# Designing an antibody against ComN, step by step

The target was competence protein ComN from Bacillales, and the starting design was an antibody Fv, a pair of heavy-chain and light-chain variable domains. Every structure here was modeled, and every binding verdict was a prediction from the modeled interface, not a measurement.

Target sequence: MSENFNYVEMRDYIEPFLRSKHEEFQLLGIERLSIDDLWDFVLFTIEKKKADKPSRLYQLVNHVMSLSVNDYMNKLRVDMFKGTEIQLTDDLFSSFN

Starting design: VH: QVQLQESGPGLVKPSETLSLTCTVSGFSITKNSWHWVRQAPGKGLEWLGVIDEIGNTYYNTPFTSRLTISVDTSKNQFSLKLSSVTAADTAVYYCARSNGGGLDHWGQGTLVTVSS VL: EIVLTQSPDFQSVTPKEKVTITCRASQSVYIILHWYQQKPDQSPKLLIKHASSLQSGIPSRFSGSGSGTDFTLTINSLEAEDAATYYCQQSYSSPRTFGQGTKLEIK

Residues are numbered sequentially along each chain, not by an antibody scheme.

The heavy chain's CDR-H2 loop lay along target E31 to I35, while CDR-H3 hydrogen-bonded to target R11 and D36. The light chain covered the helical face bearing target D40, L43, F44 and E47, and also reached target V8, K75 and D79. This design was the first reference, meaning the best design so far, on which each step was built and against which it was judged.

## 1. Heavy-chain S33R and light-chain S91F

With heavy-chain S33R and light-chain S91F, predicted affinity was lower than the reference's. The heavy-chain serine, in CDR-H1, had only grazed target S34 and D36, while the light-chain serine, in CDR-L3, had hydrogen-bonded to target D40.

The variant could not be placed reliably on ComN. Crowding by larger side chains or loss of the bond may have hurt, but neither substitution could be blamed individually. Both were dropped.

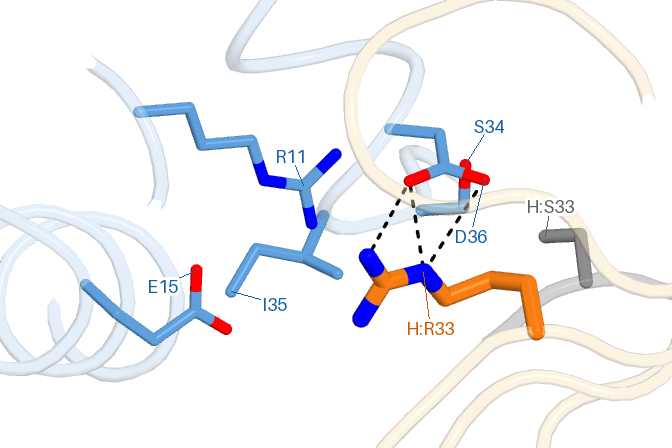
Heavy-chain S33R near target S34 and D36, with the old side chain in gray, the new one in orange and target residues in blue. Each close-up shows one of several predicted models, with close polar atoms joined by dashes; only those that persist from model to model count as bonds in the text.

## 2. Heavy-chain G100M

Next came heavy-chain G100M, which was predicted to reduce binding. This CDR-H3 glycine had hydrogen-bonded to target D36 through its backbone. The variant gave no trustworthy pose, so the cause remained uncertain, though glycine fits spaces and backbone shapes that larger residues often cannot. Glycine stayed.

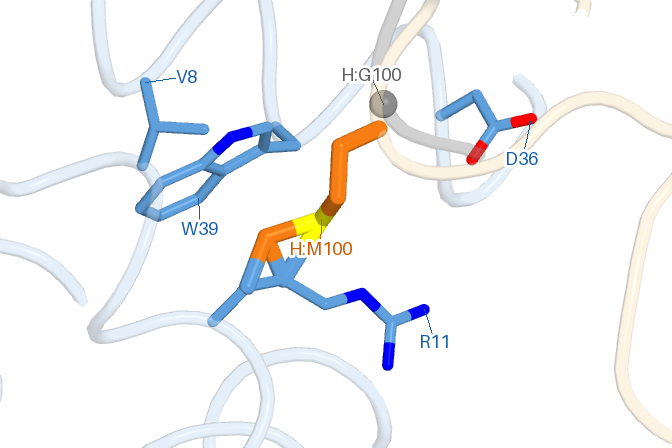
Heavy-chain G100M with target V8, R11, D36 and W39.

## 3. Heavy-chain N99Y

After heavy-chain N99Y, modeled binding moved upward. The asparagine, in CDR-H3, had hydrogen-bonded to target R11. Tyrosine instead rested against target R11 and D12 and hydrogen-bonded to D12. It probably suited this charged helix by combining a broad packing surface with a polar tip. The variant became the reference.

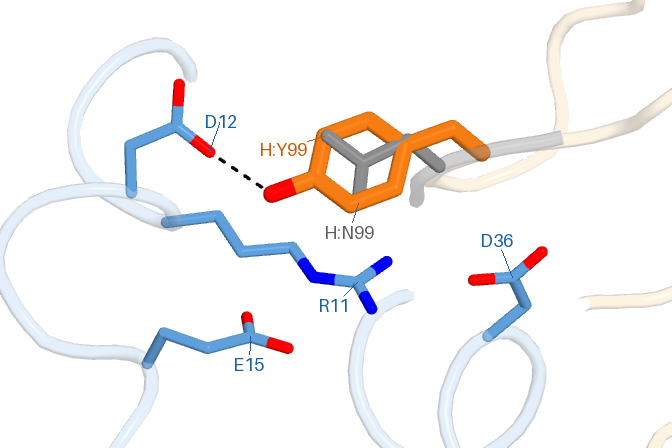
Heavy-chain N99Y with target R11, D12, E15 and D36.

## 4. Light-chain S91T

Light-chain S91T gave higher predicted affinity and was carried forward. In the current reference, the serine made only slight contact with target D40, and threonine restored the hydrogen bond seen at the start. Its branched side chain may have held the hydroxyl in a better orientation. A new salt bridge between light-chain R96 and target D37 could also have contributed.

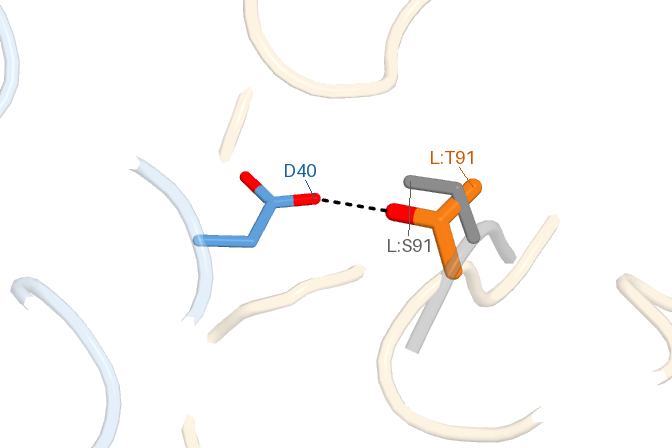
Light-chain S91T beside target D40.

## 5. Light-chain H50Y and S93Q

For light-chain H50Y and S93Q together, the prediction was enhanced binding, and both joined the reference. In CDR-L2, tyrosine did what histidine had done, packing against target V8 and L43 and hydrogen-bonding to D40. In CDR-L3, the serine had brushed target T84, whereas glutamine found no lasting partner.

Elsewhere, light-chain K49 gained a salt bridge to target E9, and light-chain R96 lost its bridge to target D37. The tyrosine's location made it a plausible contributor, but this step did not separate the two substitutions.

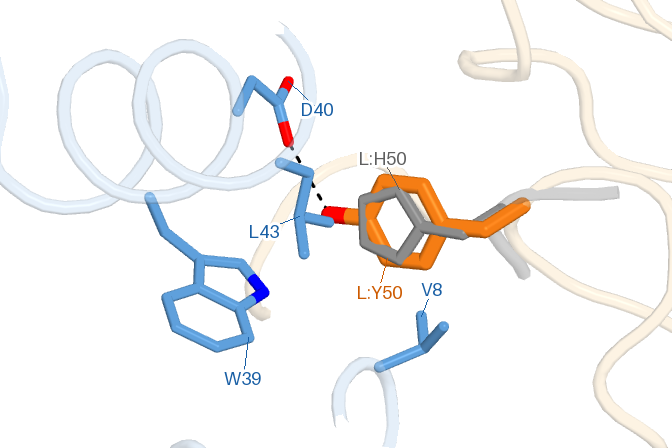
Light-chain H50Y with target V8, W39, D40 and L43.

## 6. Heavy-chain I54T

With heavy-chain I54T, modeled binding moved neither clearly up nor down, so the reference stood. The CDR-H2 isoleucine had leaned on target H22, while threonine only skimmed target H22, Q26 and E31. That hydrophobic contact apparently added little.

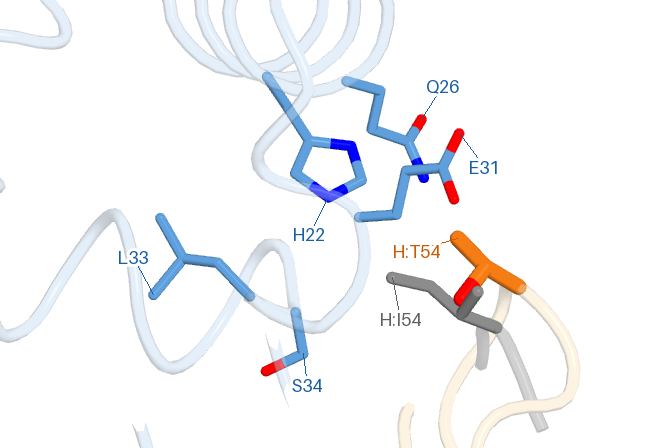
Heavy-chain I54T near target H22, Q26 and E31.

## 7. Heavy-chain I54S and Y58K

The variant carrying heavy-chain I54S and Y58K had higher predicted affinity and became the reference. Serine gave up most of the contact with target H22. Further along CDR-H2, the tyrosine's hydrogen bond to the backbone of target R32 gave way to a salt bridge between lysine and target D37.

Light-chain Y50 also gained packing against target W39, while light-chain K49 lost its bridge to target E9. Pairing a positive charge with an acidic stretch of ComN was a plausible explanation, though this step alone could not divide the credit.

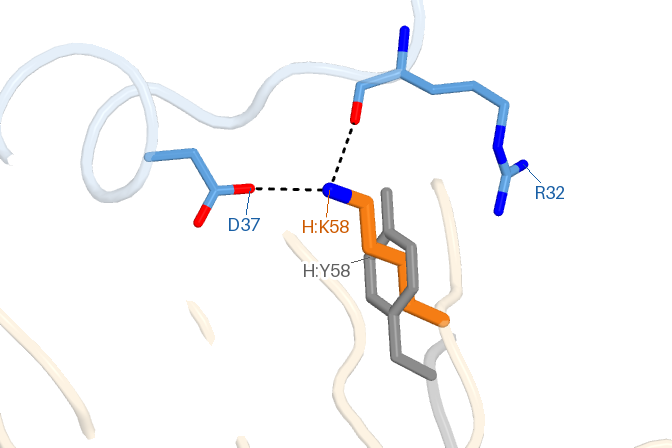
Heavy-chain Y58K with target R32 and D37.

## 8. Heavy-chain K58Y

Heavy-chain K58Y was predicted to reduce binding sharply. The restored tyrosine lay against target R32 and bonded to its backbone again, but the lysine's salt bridge to target D37 was gone. Light-chain R96 picked up that aspartate, evidently without making up the difference.

Because heavy-chain S54 remained, this reversal isolated the lysine and supported its importance in the previous step. Lysine was retained.

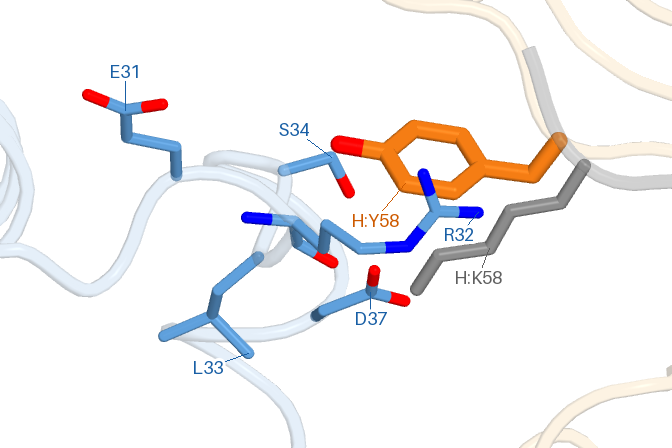
Heavy-chain K58Y near target E31, R32 and D37.

## 9. Heavy-chain E53M

After heavy-chain E53M, modeled binding moved far downward. The CDR-H2 glutamate had packed against target I35 and hydrogen-bonded to its backbone, whereas methionine made only glancing contact with target R19 and I35.

A carboxylate is a good partner for a backbone NH, and methionine probably could not replace that anchor. Salt bridges appeared from light-chain K49 and R96 to target E9 and D37, respectively, but did not rescue the variant, which was dropped.

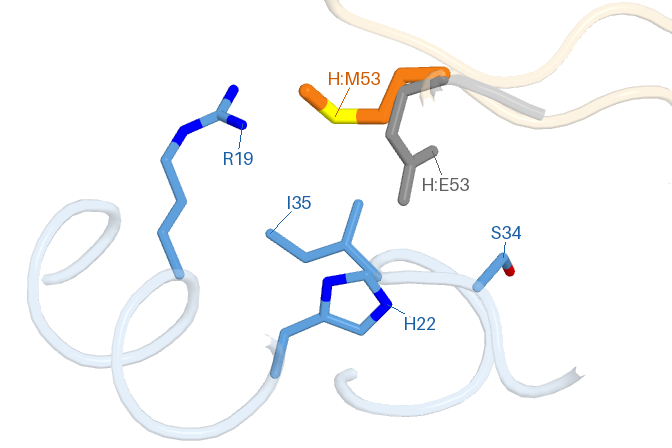
Heavy-chain E53M with target R19, H22, S34 and I35.

## 10. Light-chain Y50F

Light-chain Y50F had far lower predicted affinity than the reference and was discarded. The tyrosine had nestled against target V8, W39 and L43 while hydrogen-bonding to D40. Phenylalanine lacks only the hydroxyl, which suggested that this group and its bond mattered greatly. No dependable pose emerged to show what became of the ring's contacts.

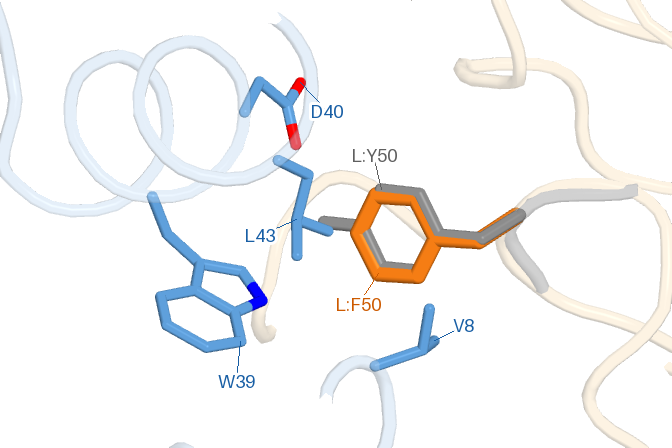
Light-chain Y50F laid onto the earlier design's pose, with target V8, W39, D40 and L43.

## 11. Heavy-chain K58D

For heavy-chain K58D, the predicted call was reduced binding. Aspartate lost the salt bridge to target D37 and made no consistent contact of its own, as might be expected of a short, negative side chain near another acid. Heavy-chain S54 gained a hydrogen bond to target Q26, but the reference held.

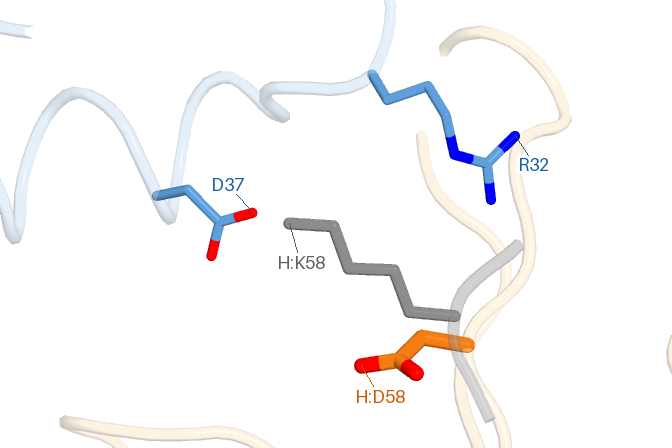
Heavy-chain K58D with target R32 and D37.

## 12. Heavy-chain K58Y and light-chain Y92F

With heavy-chain K58Y and light-chain Y92F, modeled binding moved downward, and neither was kept. The heavy-chain tyrosine again traded target D37 for R32, leaving light-chain R96 to bridge to the aspartate. In CDR-L3, phenylalanine preserved the packing against target F44 and K75 but lost both packing and a hydrogen bond with D79.

The decline was milder than for heavy-chain K58Y alone, which the contacts did not explain. This step therefore could not show that the light-chain hydroxyl was needed.

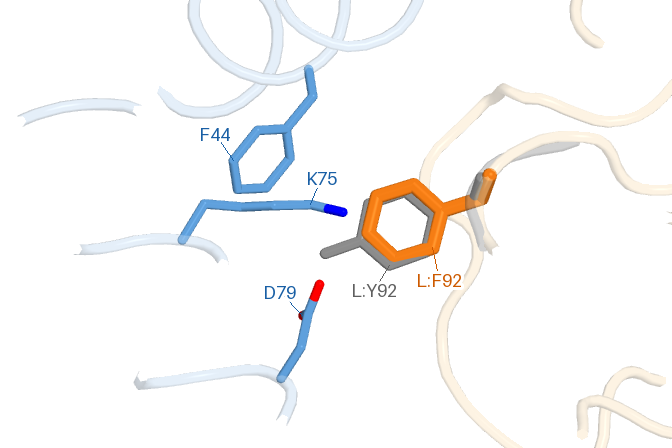
Light-chain Y92F with target F44, K75 and D79.

## 13. Light-chain Y50L

Predicted affinity with light-chain Y50L was much lower, so tyrosine stayed. Leucine still touched target V8 and L43 but lost W39 and the bond to D40. The losses spread to CDR-L3, where light-chain T91 no longer bonded to target D40 and light-chain Y92 no longer packed against target D79. Together with the phenylalanine result, this suggested that hydrophobic bulk alone was not enough here.

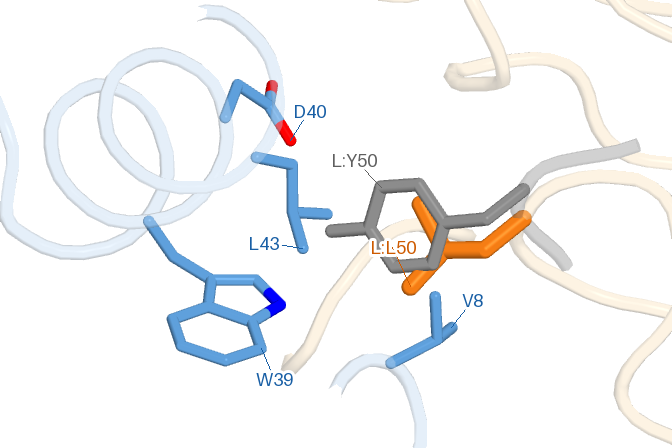
Light-chain Y50L with target V8, W39, D40 and L43.

## 14. Heavy-chain Y99T

Heavy-chain Y99T was predicted to weaken binding and was set aside. In the reference, tyrosine lay against target R11 and D12 and hydrogen-bonded to both D12 and E15. Threonine merely grazed target R11 and D36. It also carried a hydroxyl, but was probably too short to bring it to the same acids.

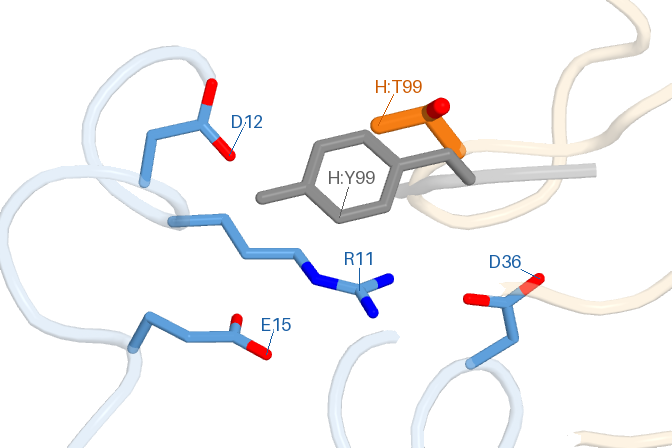
Heavy-chain Y99T with target R11, D12, E15 and D36.

## 15. Heavy-chain E53L

Following heavy-chain E53L, computed binding fell below the reference. Leucine lost the glutamate's packing and backbone bond at target I35 and settled on no other partner. The same light-chain salt bridges appeared as with methionine. The penalty was smaller this time, but both hydrophobic replacements pointed to a need for a strong hydrogen-bond acceptor. Glutamate remained.

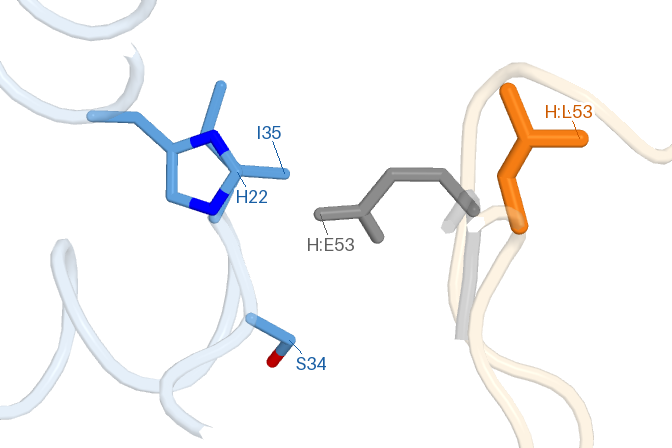
Heavy-chain E53L with target H22, S34 and I35.

## 16. Heavy-chain S54P

The heavy-chain S54P variant had lower predicted affinity and was not adopted. Proline, like serine, hardly engaged target H22, but neighboring heavy-chain E53 lost its packing and hydrogen bond with target I35. Proline's constrained backbone may have reshaped the loop and pulled that anchor out of place.

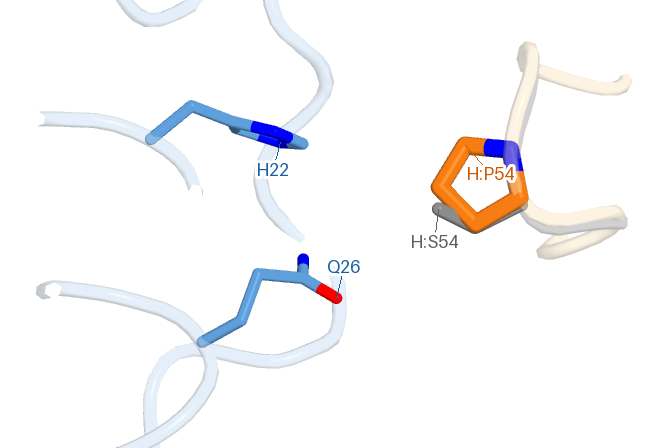
Heavy-chain S54P near target H22 and Q26.

## 17. Heavy-chain G100K and light-chain Y50A

Heavy-chain G100K with light-chain Y50A was predicted to reduce binding. Lysine replaced the glycine's backbone bond to target D36 with salt bridges to target E9 and D12 and packing against R11. Alanine kept contact with target V8 but gave up W39, L43 and D40.

Light-chain K49 also bridged to target E9, and light-chain S53 bonded to target N6 and packed against V8. These gains apparently did not offset the losses, although the effect of each substitution could not be separated. Both were dropped.

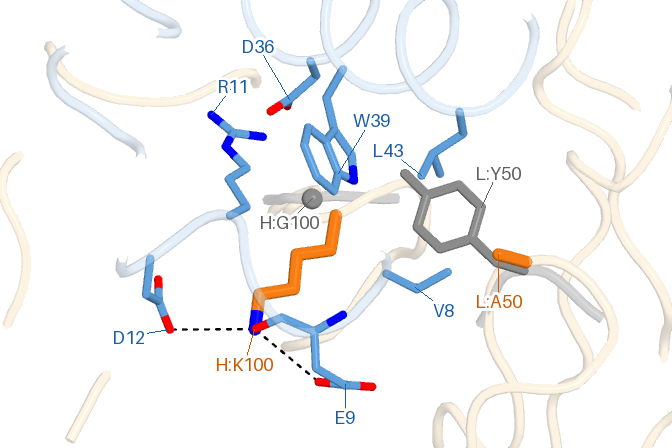
Heavy-chain G100K and light-chain Y50A with target V8, E9, R11, D12, D36, W39 and L43.

## The final design and what ComN asked of it

The best design was the one from step 7, with predicted binding far better than the start. It carried heavy-chain I54S, Y58K and N99Y, and light-chain H50Y, S91T and S93Q.

Final design: VH: QVQLQESGPGLVKPSETLSLTCTVSGFSITKNSWHWVRQAPGKGLEWLGVIDESGNTKYNTPFTSRLTISVDTSKNQFSLKLSSVTAADTAVYYCARSYGGGLDHWGQGTLVTVSS VL: EIVLTQSPDFQSVTPKEKVTITCRASQSVYIILHWYQQKPDQSPKLLIKYASSLQSGIPSRFSGSGSGTDFTLTINSLEAEDAATYYCQQTYQSPRTFGQGTKLEIK

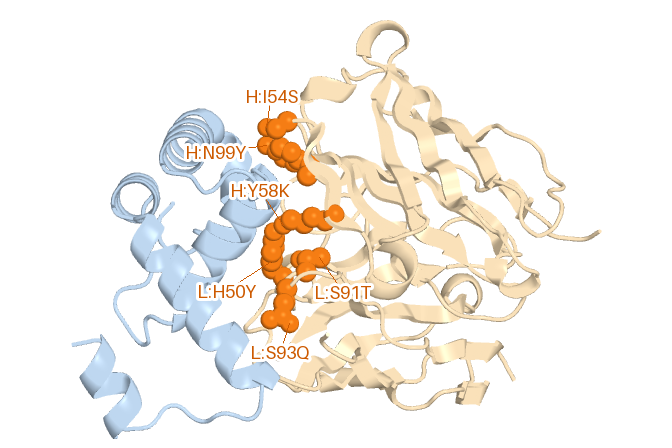
The final complex, with ComN in pale blue, the antibody in pale orange and side chains that differ from the start as orange spheres.

On the heavy chain, the predictions favored a positive lysine at 58 for target D37, a glutamate at 53 for the backbone of target I35, and a tyrosine at 99 long enough to reach target D12 and E15. Glycine remained the choice at heavy-chain 100, beside target D36, while heavy-chain 54 tolerated small polar residues.

On the light chain, they favored tyrosine at 50, with its ring against target V8, W39 and L43 and its hydroxyl at D40, and threonine at 91 bonding to that same aspartate. Light-chain Y30 and Y92 supplied aromatic packing around target F44, though neither was tested alone.

The predictions argued against hydrophobic replacements at heavy-chain 53, proline at 54, loss of the positive charge at 58, a short side chain at 99 and methionine at 100, and against removing the hydroxyl at light-chain 50. Modeled binding was best when packing came with well-placed polar partners for ComN's acids and backbone, and new salt bridges elsewhere did not make up for losing those partners.